Designing a nanobody against a four-helix bundle protein

The surface the binder covers is mostly helical, with hydrophobic side chains set among charged and polar ones. It belongs to a four-helix bundle protein from a Candidatus Saccharibacteria bacterium.

Target sequence: MANQRSLQIQEEMIQLSVDVITLCQKLSLPSSVVSQVTRSVTSIGANFTEAQDASSKRDFINKVFIAKKEASETKYWLAIIAKLTNDAGEVAELSERTQKFVMMLQKIVNTSKDANRKSPIVNASEMANR

Starting nanobody: QVQLQESGGGLVQAGGSLRLSCAASGRTSDILEMGWYRQAPGKERELVATISDSGYTKYADSVRGRFTIARDNAKNTVYLQMNSLNPEDTAVYYCNAFALSEDTGRLYDYWGQGTQVTVSS

The predicted pose of the binder on its target:
Amino acid sequence: MANQRSLQIQEEMIQLSVDVITLCQKLSLPSSVVSQVTRSVTSIGANFTEAQDASSKRDFINKVFIAKKEASETKYWLAIIAKLTNDAGEVAELSERTQKFVMMLQKIVNTSKDANRKSPIVNASEMANR
Amino acid sequence: QVQLQESGGGLVQAGGSLRLSCAASGRTSDILEMGWYRQAPGKERELVATISDSGYTKYADSVRGRFTIARDNAKNTVYLQMNSLNPEDTAVYYCNAFALSEDTGRLYDYWGQGTQVTVSS
């Protein structure tokens, strides 16, 4: 169920990945660090994209949660990169963009779980107060 | 379901300012992000600015530095302050709420009806 904003978010995730990879090409970083951050940052959008094709609400939540974990891991690698370079401003900007996704993806997970809990046991008084 | 009501559009001379408002109602707790898009005659609808539930903002390059998006948490309302307007900003401006849909449990865009902004030279 891709919509205009979901497609734009996918593009923002792609652009974040490109910018992180481009930064790594510019810096003299250990190859293992580059490999890890490249894997994690590209996985954010890959899992978010798979969520849009999920076969169930549970599958959707699971894919979004995986995307969030990859975003959190990306922040960890960016923190390592920040300590290995003098280019703290560019790394901080990438980390901020990544944190935006962590928070958005977490909100999706939390909101989806709350809806699941309310769906089986929505109180009649709550419905009547509409 | 989320309902959106825009206001604040109109006619303004180049160099002027307008402030758009968008009030959200309904299942507003499901909203992840709100924003503004615009569509000029003969053009595709394009993103202008967004603000996330956490307060993170994003702007189109063409409006950066001139437009500011802000949210009033207490009223489920977002504002777009548009300064230094030029004729190229003329468009119908649509409020957007990006949210989980109650019907599908998936991500969905909710749209307002649009408000016309016309900038005369």
């Amino acid at each position: 169920m891709a919509n205009q904003r979901s497609l734009q978010i996918q593009e923002e995730m792609i652009q974040l990945s490109v910018d992180v990879i481009t930064l790594c090409q510019k810096l003299s970083l250990p190859s293992s660090v580059v490999s890890q951050v490249t894997r994690s940052v590209t996985s954010i959008g890959a899992n978010f994209t798979e969520a849009q094709d999920a076969s169930s609400k549970r599958d959707f939540i699971n894919k979004v949660f995986i995307a969030k974990k990859e975003a959190s891991e990306t922040k960890y690698w960016l923190a390592i990169i920040a300590k290995l370079t003098n280019d703290a401003g560019e790394v901080a900007e990438l980390s901020e963009r990544t944190q935006k996704f962590v928070m958005m993806l977490q909100k999706i997970v939390n909101t989806s779980k709350d809806a699941n809990r309310k769906s089986p046991i929505v109180n009649a008084s709550e419905m009547a107060n509409r | 379901q989320v309902q959106l009501q825009e206001s604040g559009g109109g006619l303004v001379q180049a160099g002027g300012s307008l402030r758009l408002s968008c009030a959200a109602s309904g299942r507003t707790s499901d909203i992840l992000e709100m924003g503004w898009y615009r569509q000029a005659p003969g053009k595709e609808r394009e993103l202008v600015a967004t603000i996330s539930d956490s307060g993170y903002t994003k702007y189109a390059d063409s409006v950066r530095g001139r437009f500011t998006i802000a949210r009033d948490n207490a009223k489920n309302t977002v504002y777009l302050q548009m300064n230094s307007l030029n004729p190229e900003d003329t468009a119908v401006y649509y409020c957007n709420a990006f949210a989980l849909s109650e019907d599908t449990g998936r991500l969905y865009d909710y749209w307002g009806q649009g408000t016309q902004v016309t900038v005369s030279s």

All structures and binding effects described here are computed, not measured. Numbering is sequential along each chain, with no antibody scheme. Each step alters the running best, initially the starting nanobody. Changed residues belong to the binder, and their partners are labelled as the target's.

Step 1. The changes are L32A, F98Y, T104G and R106M. L32 packs against target K107 and I108, and F98 against target R5, S6 and I9. T104 has no steady partner, while R106 touches target F60 and hydrogen-bonds to the target's A54 backbone. The modelled interface is far less stable, with no reliable pose. Shrinking L32 may remove useful packing, but the four effects cannot be separated.

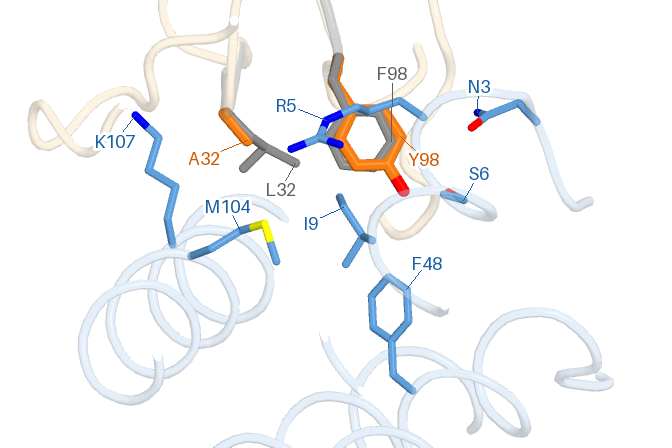
F98Y and L32A overlaid on the earlier pose near target R5, I9 and K107, with old side chains gray, new ones orange and target residues blue. Only one of the repeated predictions is pictured each time, with dashes for its possible hydrogen bonds; the text goes by what most predictions agree on, which may be fewer bonds.

Step 2. D53F and Y56L alter CDR2, where D53 forms a salt bridge with target K107 and Y56 lies against target E96 and K100. This sequence is predicted to bind more loosely. F53 touches target M103 and K107, and L56 keeps only K100. Hydrophobic contact apparently does not repay the lost charge pair and tyrosine ring.

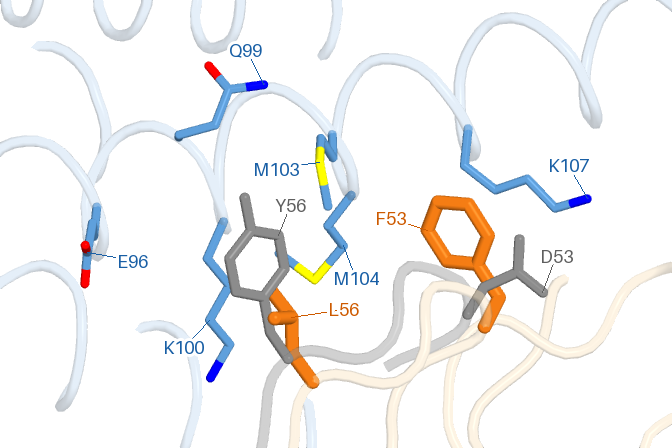
Y56L and D53F with target E96, K100, M103 and K107.

Step 3. D103E and D109E lengthen two CDR3 acids. D103 has no steady contact; D109 touches target R5 and hydrogen-bonds to its backbone. The computed verdict is beneficial, and both changes are carried forward. E103 grazes target K57, while E109 adds packing on target N3 and a bond to the target's Q4 backbone. The extra methylene probably helps the carboxylate reach both backbone groups.

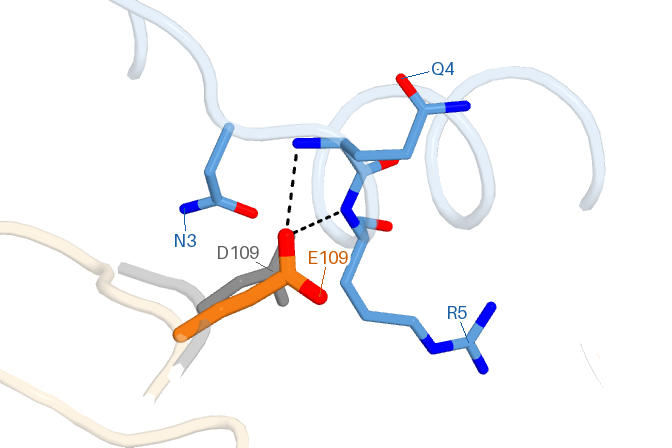
D109E with target N3, Q4 and R5.

Step 4. Next come K58D, E102P, T104I and G105L. K58 touches target E12, E102 touches target A115, T104 grazes target K57, and G105 grazes target K57 and F60. Predicted binding is better than the running best's, so all four stay. L105 packs against target K57, F60, I61 and S112, plausibly covering a hydrophobic patch that glycine leaves open. P102 and I104 make only glancing contact. D58 puts a like charge near target E12, so it may be merely tolerated.

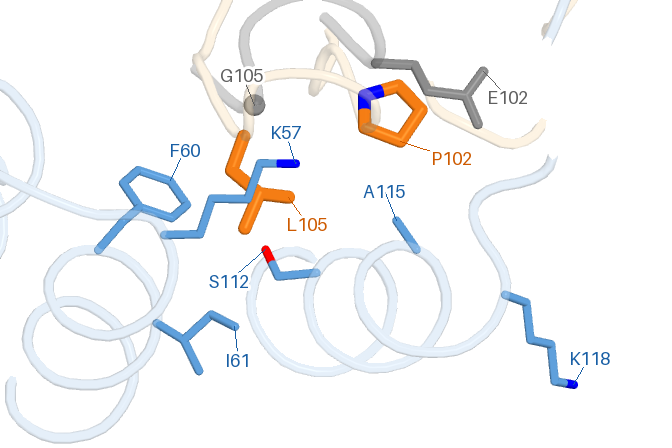
G105L and E102P with target K57, F60, I61, S112 and A115.

Step 5. T50P replaces a CDR2 residue that brushes target R5, and F98L replaces the ring over target R5, S6 and I9. The resulting interface is predicted to be much less stable. P50 and L98 each pack only on target R5, and binder Y56 loses contacts. Leucine may be too small here, and proline may distort its strand.

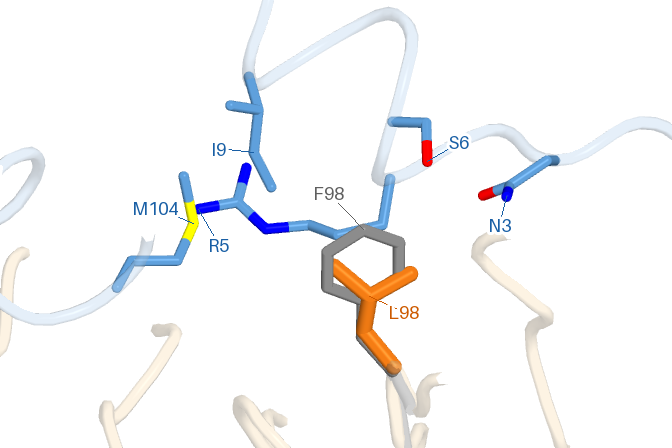
F98L with target R5, S6 and I9.

Step 6. This step combines S29L, E33N, S54G and P102A. S29 makes a backbone hydrogen bond with target K107, E33 a salt bridge with target R5; S54 touches target M103, and P102 grazes target A115. The sequence is expected to bind far more loosely, and its placement is uncertain. Losing the salt bridge is one possible cause.

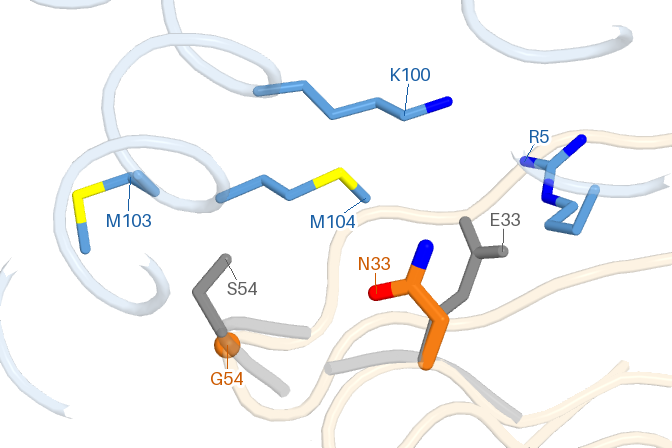
E33N and S54G overlaid on the earlier pose near target R5 and M103.

Step 7. L32Q and T50D make two positions more polar. L32 rests on target K107 and I108, and T50 brushes target R5. The computed verdict is strongly detrimental, with no dependable pose. Like step 1, this suggests that position 32 needs hydrophobic bulk, though neither step isolates it.

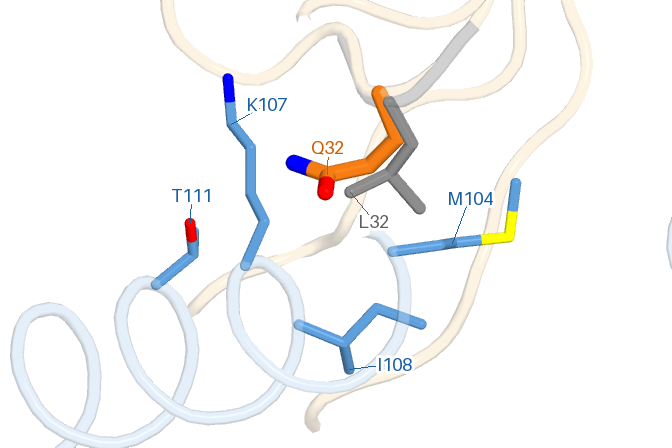
L32Q overlaid on the earlier pose near target K107 and I108.

Step 8. The changes are G26I, R27L, F98Y and R106A. G26 and R27 in CDR1 lack steady partners, F98 covers target R5, S6 and I9, and R106 now just grazes target Q52. Against the running best, predicted binding is far worse. Y98 keeps the packing and adds a hydrogen bond to target S6; the other three make no steady contact. Binder L100 loses target S112, but the contacts hardly explain so large a drop.

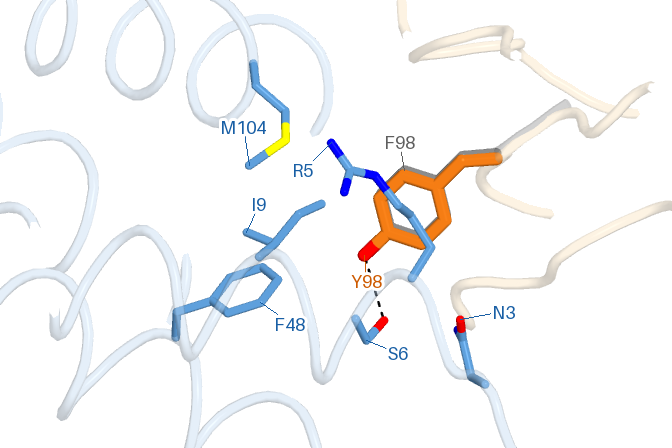
F98Y with target R5, S6 and I9.

Step 9. D53K, E103V, L105G and E109Q come together. D53 pairs with target K107, E103 makes a backbone hydrogen bond with target K57, L105 covers the patch around target F60, and E109 bonds to the target's Q4 and R5 backbone. The modelled interface is far less stable and has no settled arrangement. Placing lysine opposite lysine and stripping away the leucine could each contribute.

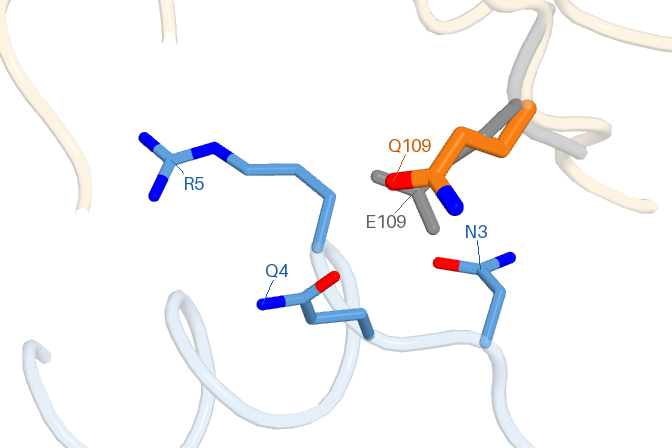
E109Q overlaid on the earlier pose near target N3, Q4 and R5.

Step 10. S54E and E109V change the residue touching target M103 and the one holding target N3, Q4 and R5. This sequence is predicted to bind much more loosely. E54 still touches target M103, but V109 keeps only target N3. Valine's side chain cannot accept hydrogen bonds, a likely source of the loss.

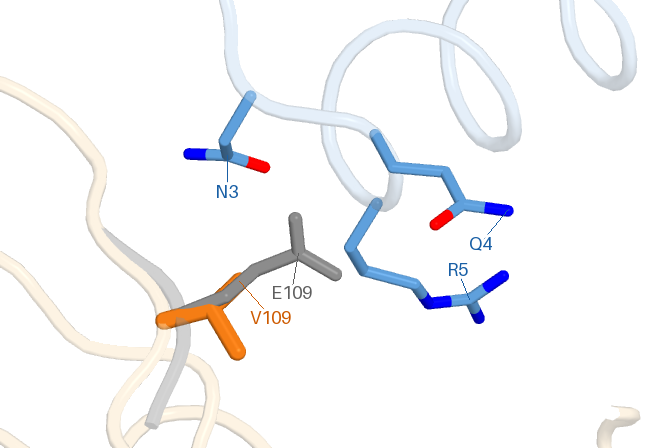
E109V with target N3, Q4 and R5.

Step 11. G26A alters a position without steady contact. Y56N replaces a tyrosine that now hydrogen-bonds to target E96 and packs on target Q99 and K100. The computed verdict is strongly detrimental, and no clear pose emerges. Asparagine is probably too short to do both jobs, though losing glycine could also strain CDR1.

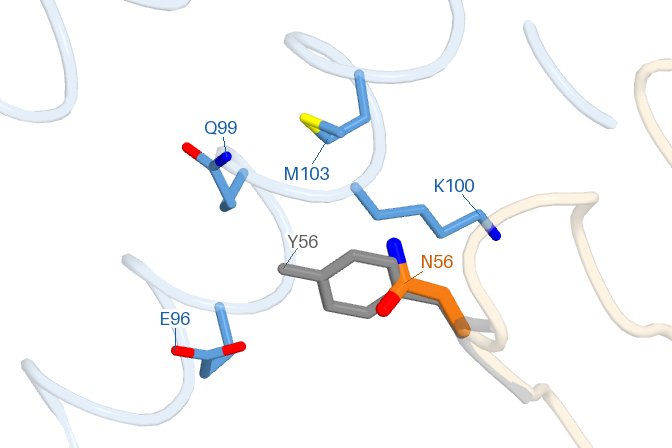
Y56N overlaid on the earlier pose near target E96, Q99 and K100.

Step 12. D53N and E103Y remove two acids, the salt-bridge partner of target K107 and the residue with a backbone bond to target K57. Binding is predicted to be far worse than the running best's, with the pose unresolved. Asparagine keeps aspartate's size, so charge may matter at 53, although the bulky Y103 could also be responsible.

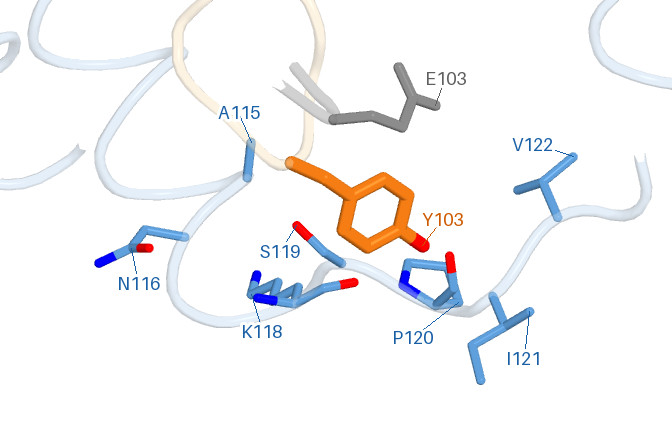
E103Y overlaid on the earlier pose near target A115, K118 and P120.

Step 13. S52T changes a CDR2 residue with no steady partner, and F98Y adds a hydroxyl to the ring over target R5, S6 and I9. The modelled interface is more stable, and both changes are kept. T52 packs on target K100, Y98 hydrogen-bonds to target S6, and binder E33 gains contact with target M104. Both changes plausibly add contact without sacrificing packing, which suggests that steps 1 and 8 suffer from the changes accompanying F98Y.

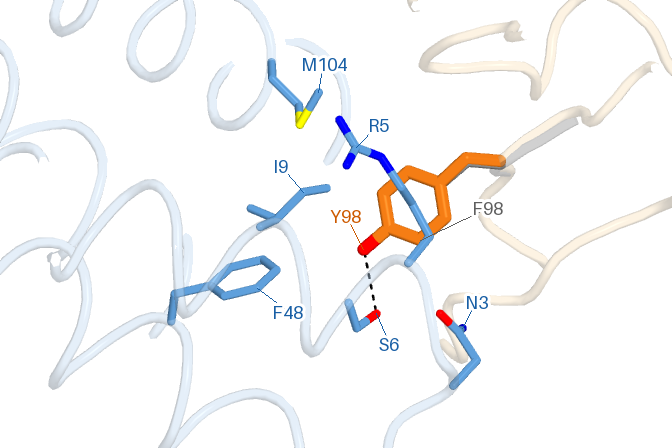
F98Y with target R5, S6, I9 and M104.

Step 14. D30Y changes a CDR1 residue grazing target T111, and Y56I the partner of target E96, Q99 and K100. The sequence is expected to bind more loosely. Y30 packs on target T111 and A115, and I56 on target K100 and M103. However, the bond to target E96 disappears, along with contacts from binder S29, E33 and T52. These losses seem to outweigh the new packing.

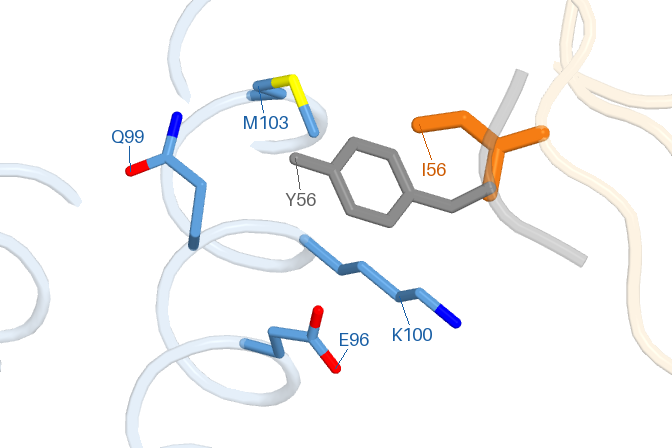
Y56I with target E96, Q99, K100 and M103.

Step 15. D53Q and L100N replace the acid facing target K107 and the leucine against target F60 and T111. The computed verdict is strongly detrimental, without a trustworthy pose. Glutamine cannot form the salt bridge, and asparagine probably suits a hydrophobic neighbor poorly.

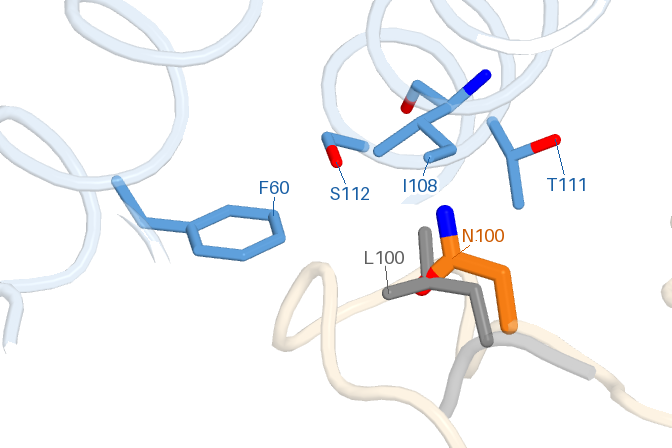
L100N overlaid on the earlier pose near target F60 and T111.

Step 16. E33V replaces the acid contacting target R5 and M104, while Y56N replaces the ring on target E96, Q99 and K100. Against the running best, predicted binding is far worse, and the binder finds no definite position. Removing two polar anchors at once is the likely reason.

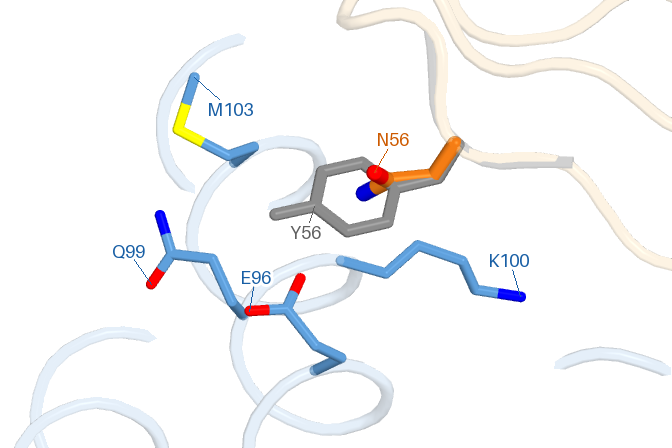
Y56N overlaid on the earlier pose near target E96, Q99 and K100.

Step 17. D30R and L107E introduce new charges. D30 grazes target T111; L107 packs against target F48 and I108 and makes a backbone bond with target N3. The modelled interface is far less stable, with no convincing pose. Burying a carboxylate among hydrophobic side chains would be costly, though R30 may contribute.

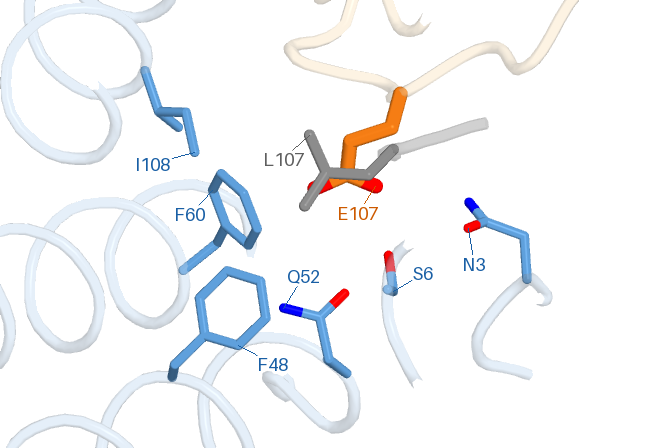
L107E overlaid on the earlier pose near target F48, F60 and I108.

The overall best is the design from step 13, carrying S52T, K58D, F98Y, E102P, D103E, T104I, G105L and D109E. Its interface is confidently modelled, and it is predicted to bind far better than the starting nanobody.

Final sequence: QVQLQESGGGLVQAGGSLRLSCAASGRTSDILEMGWYRQAPGKERELVATITDSGYTDYADSVRGRFTIARDNAKNTVYLQMNSLNPEDTAVYYCNAYALSPEILRLYEYWGQGTQVTVSS

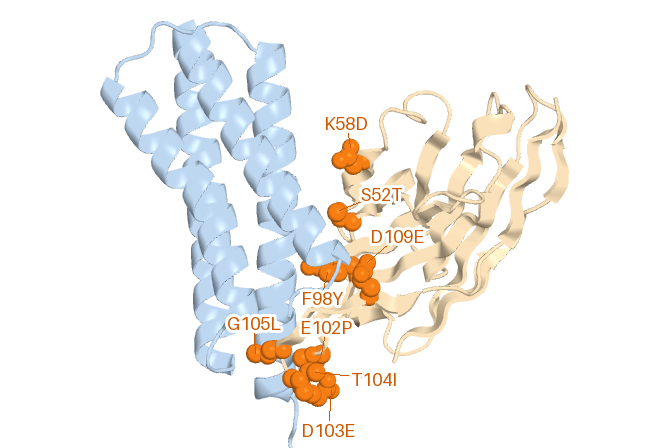
The final complex, with the target pale blue, the binder pale orange and side chains that differ from the start as orange spheres.

Because every step bundles changes, this target's preferences are inferences. The predictions favor leucines at binder positions 32, 100, 105 and 107, covering the surface around target F48, F60, I61 and I108. They favor acids at binder 33 and 53, paired with target R5 and K107, and glutamate at 109 to reach the target's Q4 and R5 backbone. Binder tyrosines at 56 and 98 combine packing with hydrogen bonds to target E96 and S6, and threonine at 52 adds contact with target K100. The predictions argue against shrinking those leucines or making them polar, neutralizing or reversing those acids, and trading either ring for a smaller side chain.